Editing a minibinder against a DUF2314 domain-containing protein

The target is a DUF2314 domain-containing protein from Candidatus Magasanikbacteria.

Target sequence: MSIPSFQNDHFELNDGEAIHQESPTTFYMPPIEARKNLKAGDLVKLIFRMKEKSSDEISVERMWVIVDRKEGEEYVGKLDNDPVGDVYLKAGDEVRFEPRHVIQIDKK

Starting binder sequence: VEEYRQRVKSILLYQGVTRGNVDAIQAFWREARAAHRANKGSMTDAEAEDFRDDLNDLSLRIRRVLAQ

Modelled complex:
């Protein structure tokens, strides 16, 4: 399993650090230390770009992922909710991601 | 579709999700998702993305209450 990309998958993740660098006063990011120190059970928000089932359109959704574990510098988690768009991802599907993809952390 | 968008925001900002209303809000969430899918052409791209983001935040709150 690898970081999702449209080359190999039906979805990919936006790089939140890159977006923050382009729009630092309007796009919030958690501190890098918090994003590097996630634990199993932590809940994070990622930006998903997903191919639709019945059109050539891409659905973009900010969705929550529950962290299962850290493997090296990457995390494996599970999508916490069903997407709104008509896409292939479902709640419970595994997602591999890096600290750069984390745009929000729900610690409560 | 605009009524659904306003209702989602009202729940997130003001009403909240509680044990007492969670079943009704979950039913509303399903209706709102269906309305999004049926009426994508009536929204700008920015409006549609905002609606999806709000629905995903609402889904989290629903799941948290149901897990209590």
């Amino acid at each position: 399993m690898s970081i999702p990309s449209f080359q190999n998958d039906h979805f990919e993740l936006n790089d939140g650090e890159a977006i923050h660098q382009e729009s630092p006063t309007t796009f919030y990011m958690p501190p890098i230390e918090a994003r590097k120190n996630l634990k199993a059970g932590d809940l994070v928000k990622l930006i998903f770009r997903m191919k639709e089932k019945s059109s050539d359109e891409i659905s973009v959704e900010r969705m929550w992922v529950i962290v299962d574990r850290k493997e090296g510098e990457e995390y494996v988690g599970k999508l916490d909710n069903d997407p709104v768009g008509d896409v292939y991802l479902k709640a419970g599907d595994e997602v591999r991601f890096e600290p750069r993809h984390v745009i929000q952390i729900d610690k409560k | 579709v605009e009524e659904y968008r306003q209702r989602v925001k009202s729940i997130l900002l003001y009403q909240g999700v509680t044990r007492g209303n969670v079943d009704a809000i979950q039913a509303f969430w399903r209706e709102a998702r269906a309305a999004h899918r049926a009426n994508k052409g009536s929204m700008t791209d920015a409006e549609a993305e905002d609606f999806r983001d709000d629905l995903n935040d609402l889904s989290l709150r629903i799941r948290r209450v149901l897990a209590q």

However plausible they look, all structures and binding outcomes here are computed predictions, not measurements.

Q: Binder L60, in helix 3, rests against target L43 and W64. Is L60H predicted to outperform the starting design?

A: Yes, it is, and it becomes the baseline. Histidine keeps both contacts and adds packing and hydrogen bonds with target D80, including its backbone, where binder R63 gives up a bond. A ring with polar nitrogens probably suits this border between greasy and acidic surface.

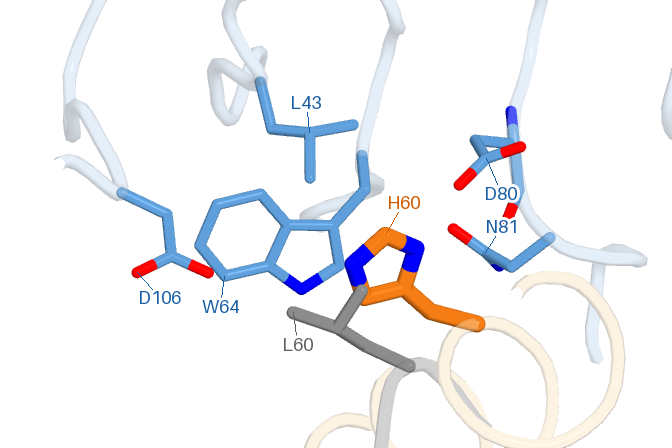
L60H near target L43, W64, D80, N81 and D106, with the old side chain gray, the new one orange and target residues blue. These views use one predicted model apiece and draw its polar contacts as dashes; the description keeps to bonds found in a majority of the models.

Q: Binder G20, in helix 2, has no lasting contact with the target. If G20A were the only difference from the baseline, would predicted binding stay the same?

A: No, it increases, and G20A joins L60H in the baseline. Alanine makes no lasting contact either, so the interface does not explain the gain. It may steady the helix, which it favors more than glycine does.

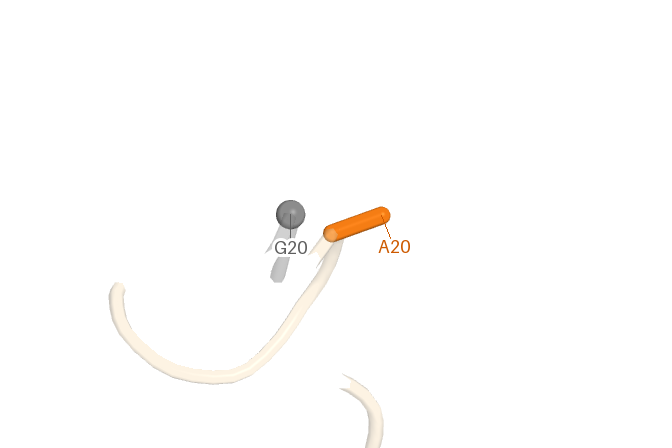
G20A, with no target residue near enough to show.

Q: Binder R33, in helix 2, touches target V84 and bonds to the P83 backbone. In helix 3, D57 bonds to target K45 and W64, and S59 meets target N81 and the D82 backbone. Would dropping R33K+D57L+S59F from the panel mean missing a better binder?

A: No, predicted binding declines sharply. K33 keeps arginine's contacts, but L57 loses its partners, and F59 lies against target D80, N81 and D82 without serine's hydrogen bond. Lost polar pairings are a likely cost, though no edit can be blamed alone.

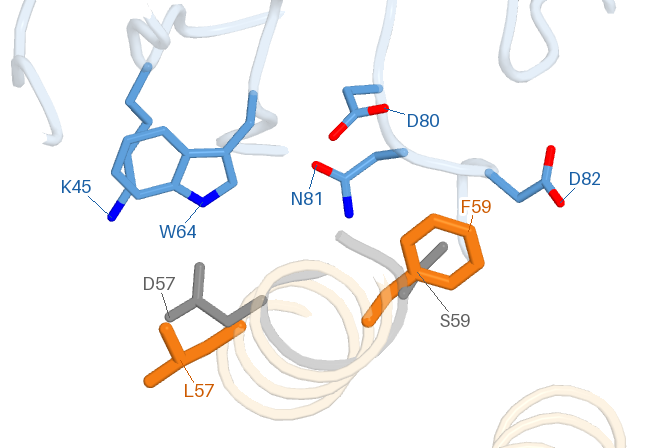
S59F and D57L near target K45, W64, D80, N81 and D82.

Q: Binder R37, in helix 2, hydrogen-bonds to the backbone of target V84 and G85 and touches D86. Does R37Y hurt or help?

A: It hurts predicted binding. Tyrosine leans on target G85 and bonds to the D86 backbone, while binder R33 picks up the V84 and G85 bonds and K40 loses target E52. This rearrangement seems a poor substitute for arginine's hold on the loop.

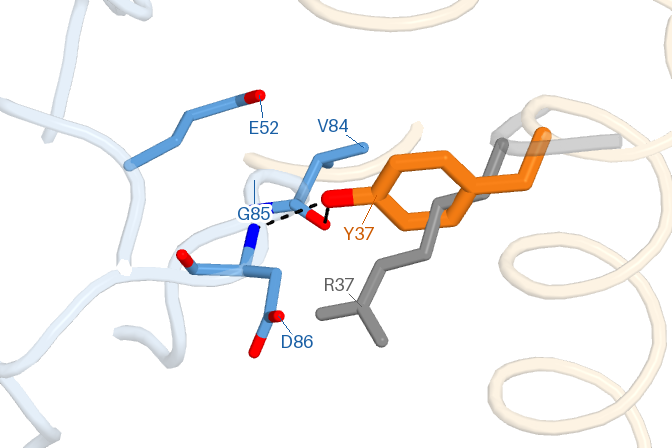
R37Y near target E52, V84, G85 and D86.

Q: Binder E49, in helix 3, forms a salt bridge with target R62. If the budget covers only improvements, does E49K qualify?

A: It doesn't; predicted binding is about flat, and the baseline stands. Lysine puts a positive charge beside target R62, yet the reversal costs little. The bridge probably contributes little, as is common for pairs exposed to water.

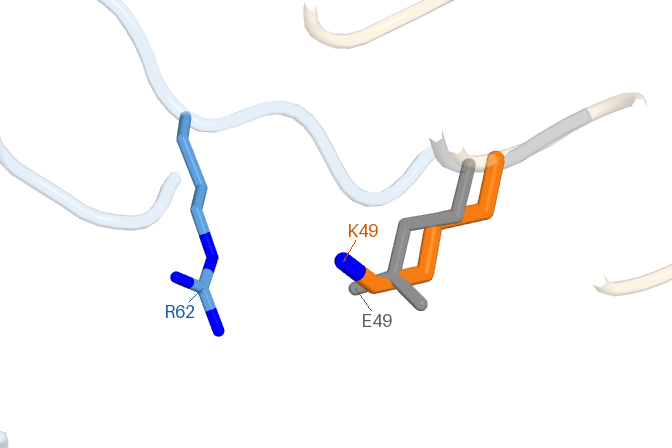
E49K near target R62.

Q: Binder H60 sits against target L43, W64 and D80 and hydrogen-bonds to D80. Does H60I outperform the baseline?

A: No, it is predicted to underperform badly. Isoleucine touches the same residues but cannot make the hydrogen bonds, and binder W29 and S59 lose contacts with target D82. Packing alone seems insufficient, and isoleucine's branch near the backbone may also fit poorly.

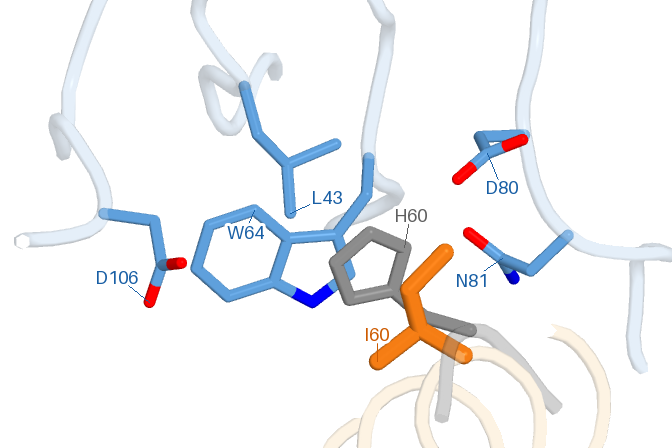
H60I near target L43, W64, D80, N81 and D106.

Q: Binder R33 lies on target V84 and bonds to the P83 backbone. With R33I as the only change, would binding hold steady?

A: No, it is expected to decrease. Isoleucine still touches target V84 but has no side-chain donor for P83. That missing bond is the likely cost.

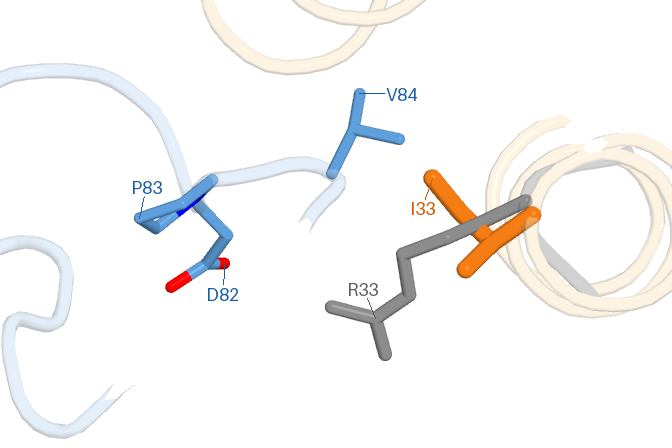
R33I near target D82, P83 and V84.

Q: Binder H36, in helix 2, touches target V84, as does R33, which also bonds to P83; H60 spans target L43, W64 and D80. I'm tempted to skip R33K+H36Y+H60S. Would I miss a better binder?

A: No, skip it; modelled binding falls steeply. K33 and Y36 both touch target V84, but the P83 bond is gone. S60 bonds to target D80 and N81 while leaving L43 and W64 uncovered. Serine may be too small, though the combined edits prevent a firm assignment.

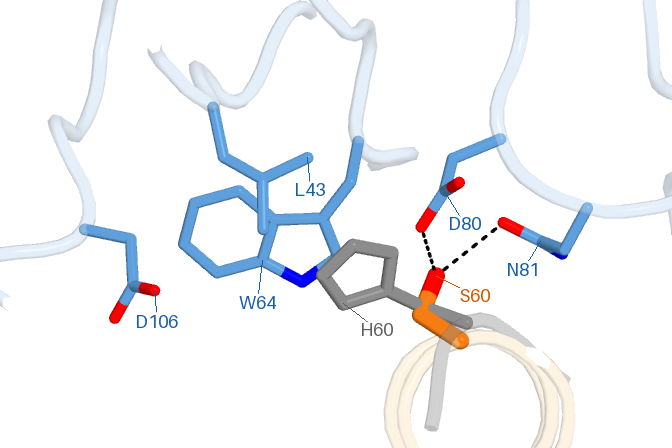
H60S near target L43, W64, D80, N81 and D106.

Q: In helix 3, binder L55 touches target V84, S59 meets target N81 and D82, and R63 pairs with target D80 and touches A91. Does L55V+S59T+R63H hurt or help?

A: It hurts greatly in the prediction. V55 keeps its contact, but T59 loses the D82 backbone bond. H63 hydrogen-bonds to target D80, while binder H60 stops doing so. That exchange may matter, as may placing valine and threonine, both weak helix formers, close together.

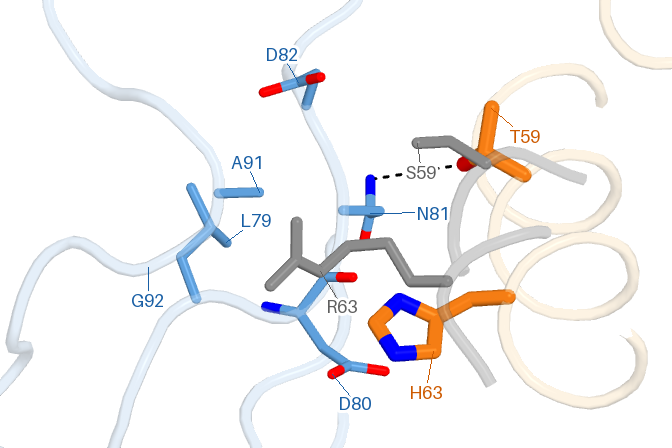
R63H and S59T near target L79, D80, N81, D82, A91 and G92.

Q: Binder W29, in helix 2, rests on target D82. Does W29Y earn a place in a budget reserved for better binders?

A: It doesn't; predicted binding drops a long way. Tyrosine only grazes target D82, and binder H60 loses its bond to the D80 backbone. Tryptophan's larger ring probably helps seat the binder against this loop.

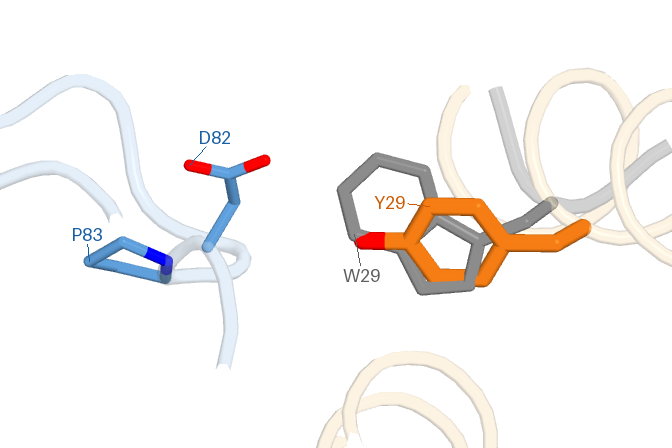
W29Y near target D82 and P83.

Q: Binder R33 holds target P83 and V84. Does R33F bind better than the baseline?

A: No, it is predicted to be far weaker. Like isoleucine, phenylalanine keeps the V84 contact without the P83 bond. In addition, binder R37 loses its backbone bonds to the loop and W29 leaves target D82, suggesting that the rigid ring disturbs its neighbors.

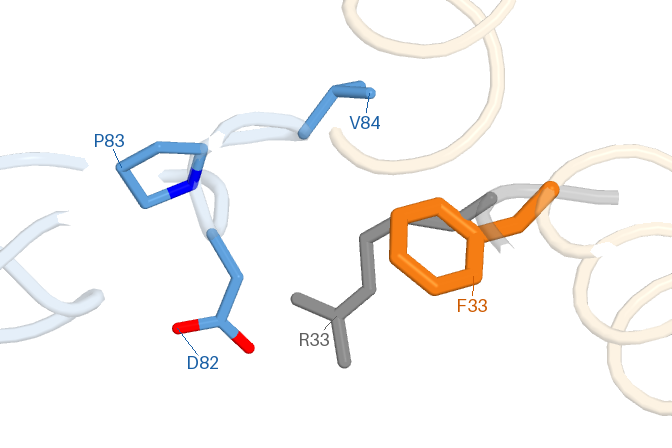
R33F near target D82, P83 and V84.

Q: Binder H60 covers target L43 and W64 while bonding to D80. Would H60D alone leave binding unchanged?

A: No, computed binding decreases sharply. Aspartate still touches target W64 and D80, but loses L43 and the hydrogen bonds, and sets a negative charge beside D80. Binder R64 switches from target D80 to D106. Repulsion probably compounds the loss of the ring.

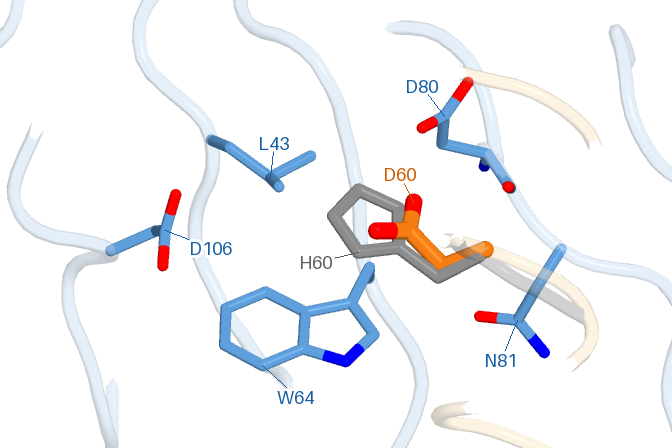
H60D near target L43, W64, D80, N81 and D106.

Q: Binder R52, in helix 3, bonds to the backbone of target V60 and lies along E61 and V84. R33 holds target P83 and V84, and H60 holds target L43, W64 and D80. Would leaving out R33L+R52L+H60V sacrifice a better binder?

A: No, it is predicted to be much worse. The binder finds no reliable placement, so new contacts cannot be read. Every edit removes a hydrogen-bonding side chain, and the combined loss may leave too little to orient it.

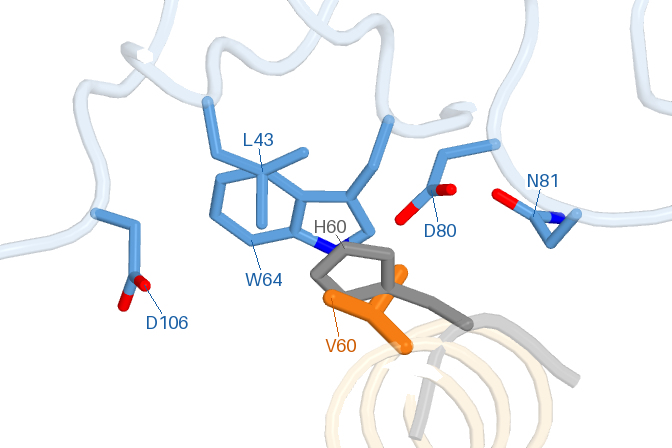
H60V near target L43, W64, D80, N81 and D106.

Q: Binder R52 meets target V60, E61 and V84; S59 meets target N81 and D82; H60 meets target L43, W64 and D80. Does R52E+S59G+H60A hurt or help?

A: It hurts predicted binding severely. E52 on the binder loses the backbone bond and brings its negative charge near target E61. G59 scarcely reaches target N81, and A60 touches only that residue. Repulsion and lost packing could both contribute, in unknown shares.

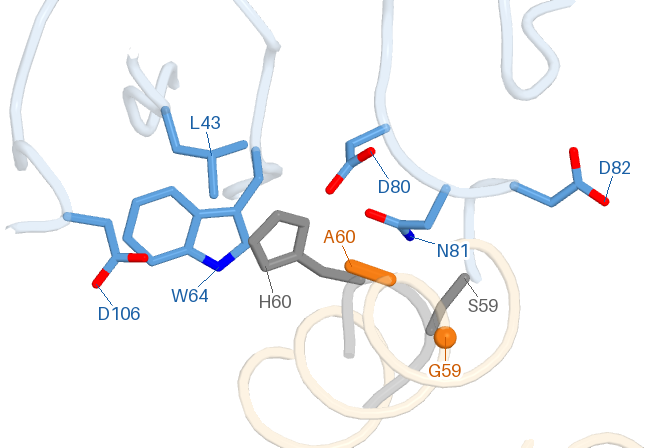
H60A and S59G near target L43, W64, D80, N81, D82 and D106.

Q: Binder R52 bonds to the target's V60 backbone and lies against E61 and V84. If I can pay only for gains, does R52Y qualify?

A: It doesn't; predicted binding goes down. Tyrosine keeps the packing but bonds to target S59 instead of V60, and binder N56 loses its bond to the target's R62 backbone. Arginine's charge and flexible donors probably suit this acidic strand edge better.

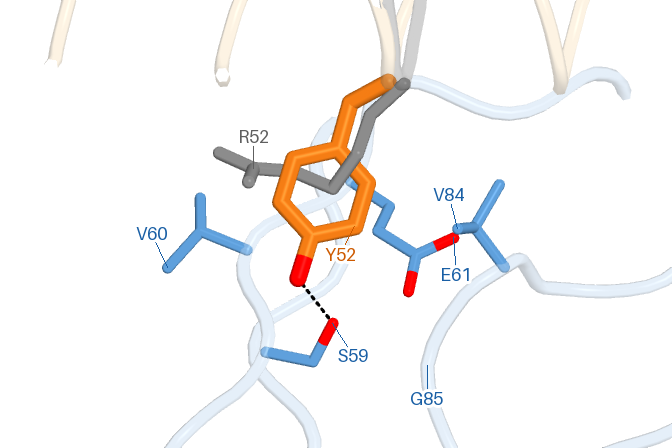
R52Y near target S59, V60, E61, V84 and G85.

Q: Binder R64, in helix 3, forms a salt bridge with target D80. Does R64N outperform the baseline?

A: No, it falls far behind in the prediction. Short, neutral asparagine makes no lasting contact. Binder H60 also loses its D80 backbone bond, and N56 and E49 lose target M63 and R62, respectively. Arginine's reach and charge appear to anchor this end of the helix.

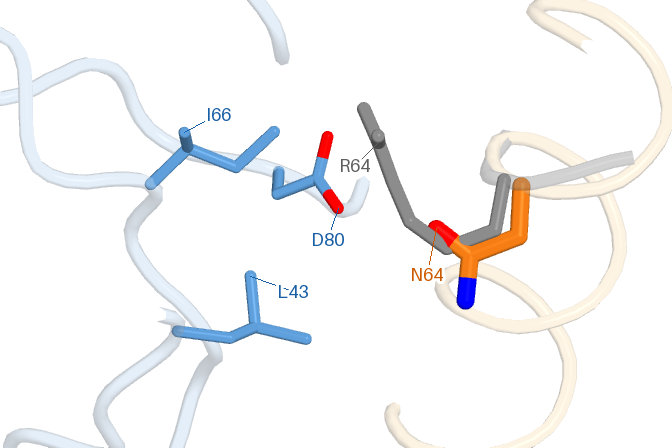
R64N near target L43, I66 and D80.

Q: Binder D57 forms a salt bridge with target K45 and a hydrogen bond with W64. If D57T were the sole difference, would binding remain the same?

A: No, it is predicted to decrease. Threonine only brushes those residues. A carboxylate can serve both the lysine's charge and the tryptophan's ring NH, which likely explains aspartate's advantage.

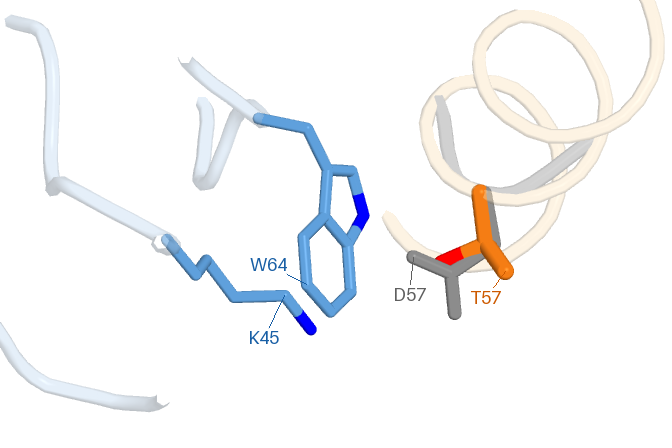
D57T near target K45 and W64.

Q: Binder R63 pairs with target D80 and touches A91. Suppose I drop R63Y: do I miss a better binder?

A: No, it is predicted to bind about the same, and the baseline stays. Tyrosine gives up target D80 but keeps A91, lies against N81 and D82, and hydrogen-bonds to D82. These new contacts plausibly offset the lost salt bridge.

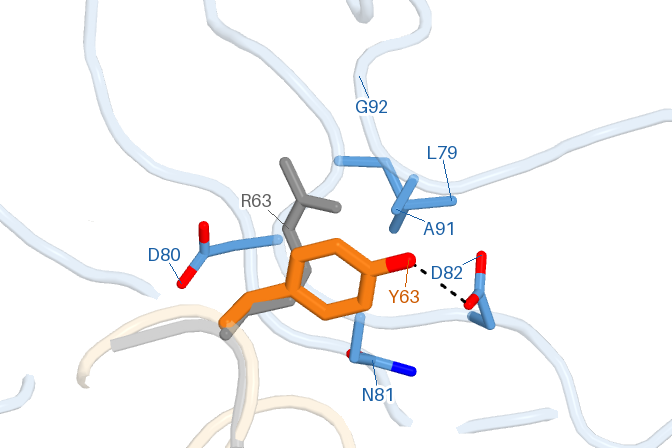
R63Y near target L79, D80, N81, D82, A91 and G92.

Q: In helix 2, binder H36 touches target V84 and K40 pairs with target E52. Binder L66, in helix 3, has no lasting contact. Does H36Y+K40R+L66R hurt or help?

A: It helps predicted binding, and all three edits enter the baseline. Y36 still touches target V84, neither arginine makes a lasting contact, and binder N56 loses its bond to the target's R62 backbone. The contacts do not explain the gain, and no single edit can claim it.

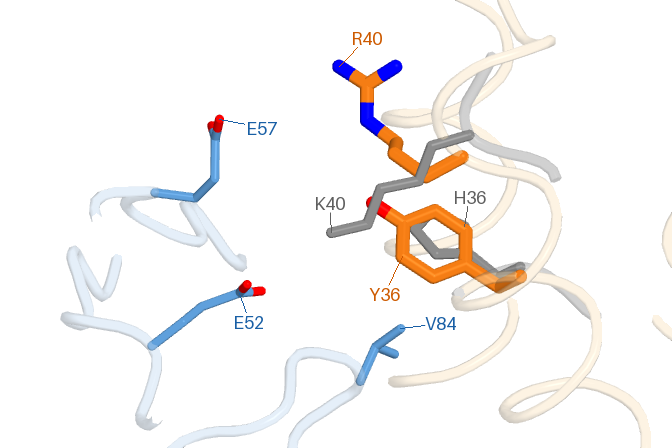
H36Y and K40R near target E52, E57 and V84.

The best design overall carries G20A+H36Y+K40R+L60H+L66R. It is predicted to bind far better than the starting design, with a confidently modelled interface.

Final binder sequence: VEEYRQRVKSILLYQGVTRANVDAIQAFWREARAAYRANRGSMTDAEAEDFRDDLNDLSHRIRRVRAQ

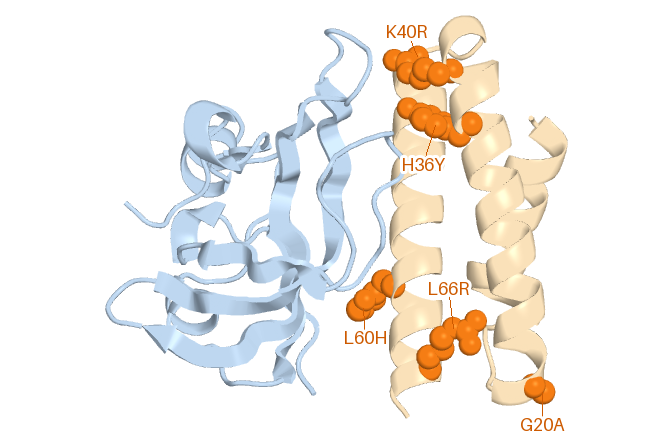
The final complex, with the target pale blue, the binder pale orange and side chains that differ from the start as orange spheres.

The predictions favor a binder that grips the target's loop from D80 to D86 and the neighboring strands, combining packing with hydrogen bonds. At binder position 60, they favor histidine, which covers target L43 and W64 while bonding to D80. Arginine at 64 supplies a long, positive partner for that same aspartate. Tryptophan at 29 rests on target D82, arginines at 33, 37 and 52 bond to the target's backbone, and aspartate at 57 serves target K45 and W64.

Binder Y36 and L55 help surround target V84, while N56 and S59 add polar contacts around target N81, although these positions were not tested individually. Binder position 49 tolerates a charge reversal, position 63 accepts tyrosine, and alanine is preferred to glycine at 20, away from the interface.

The predictions argue against replacing the backbone-binding arginines with greasy or aromatic side chains, shrinking binder W29 or R64, removing the acid at 57, or placing a negative charge beside target D80.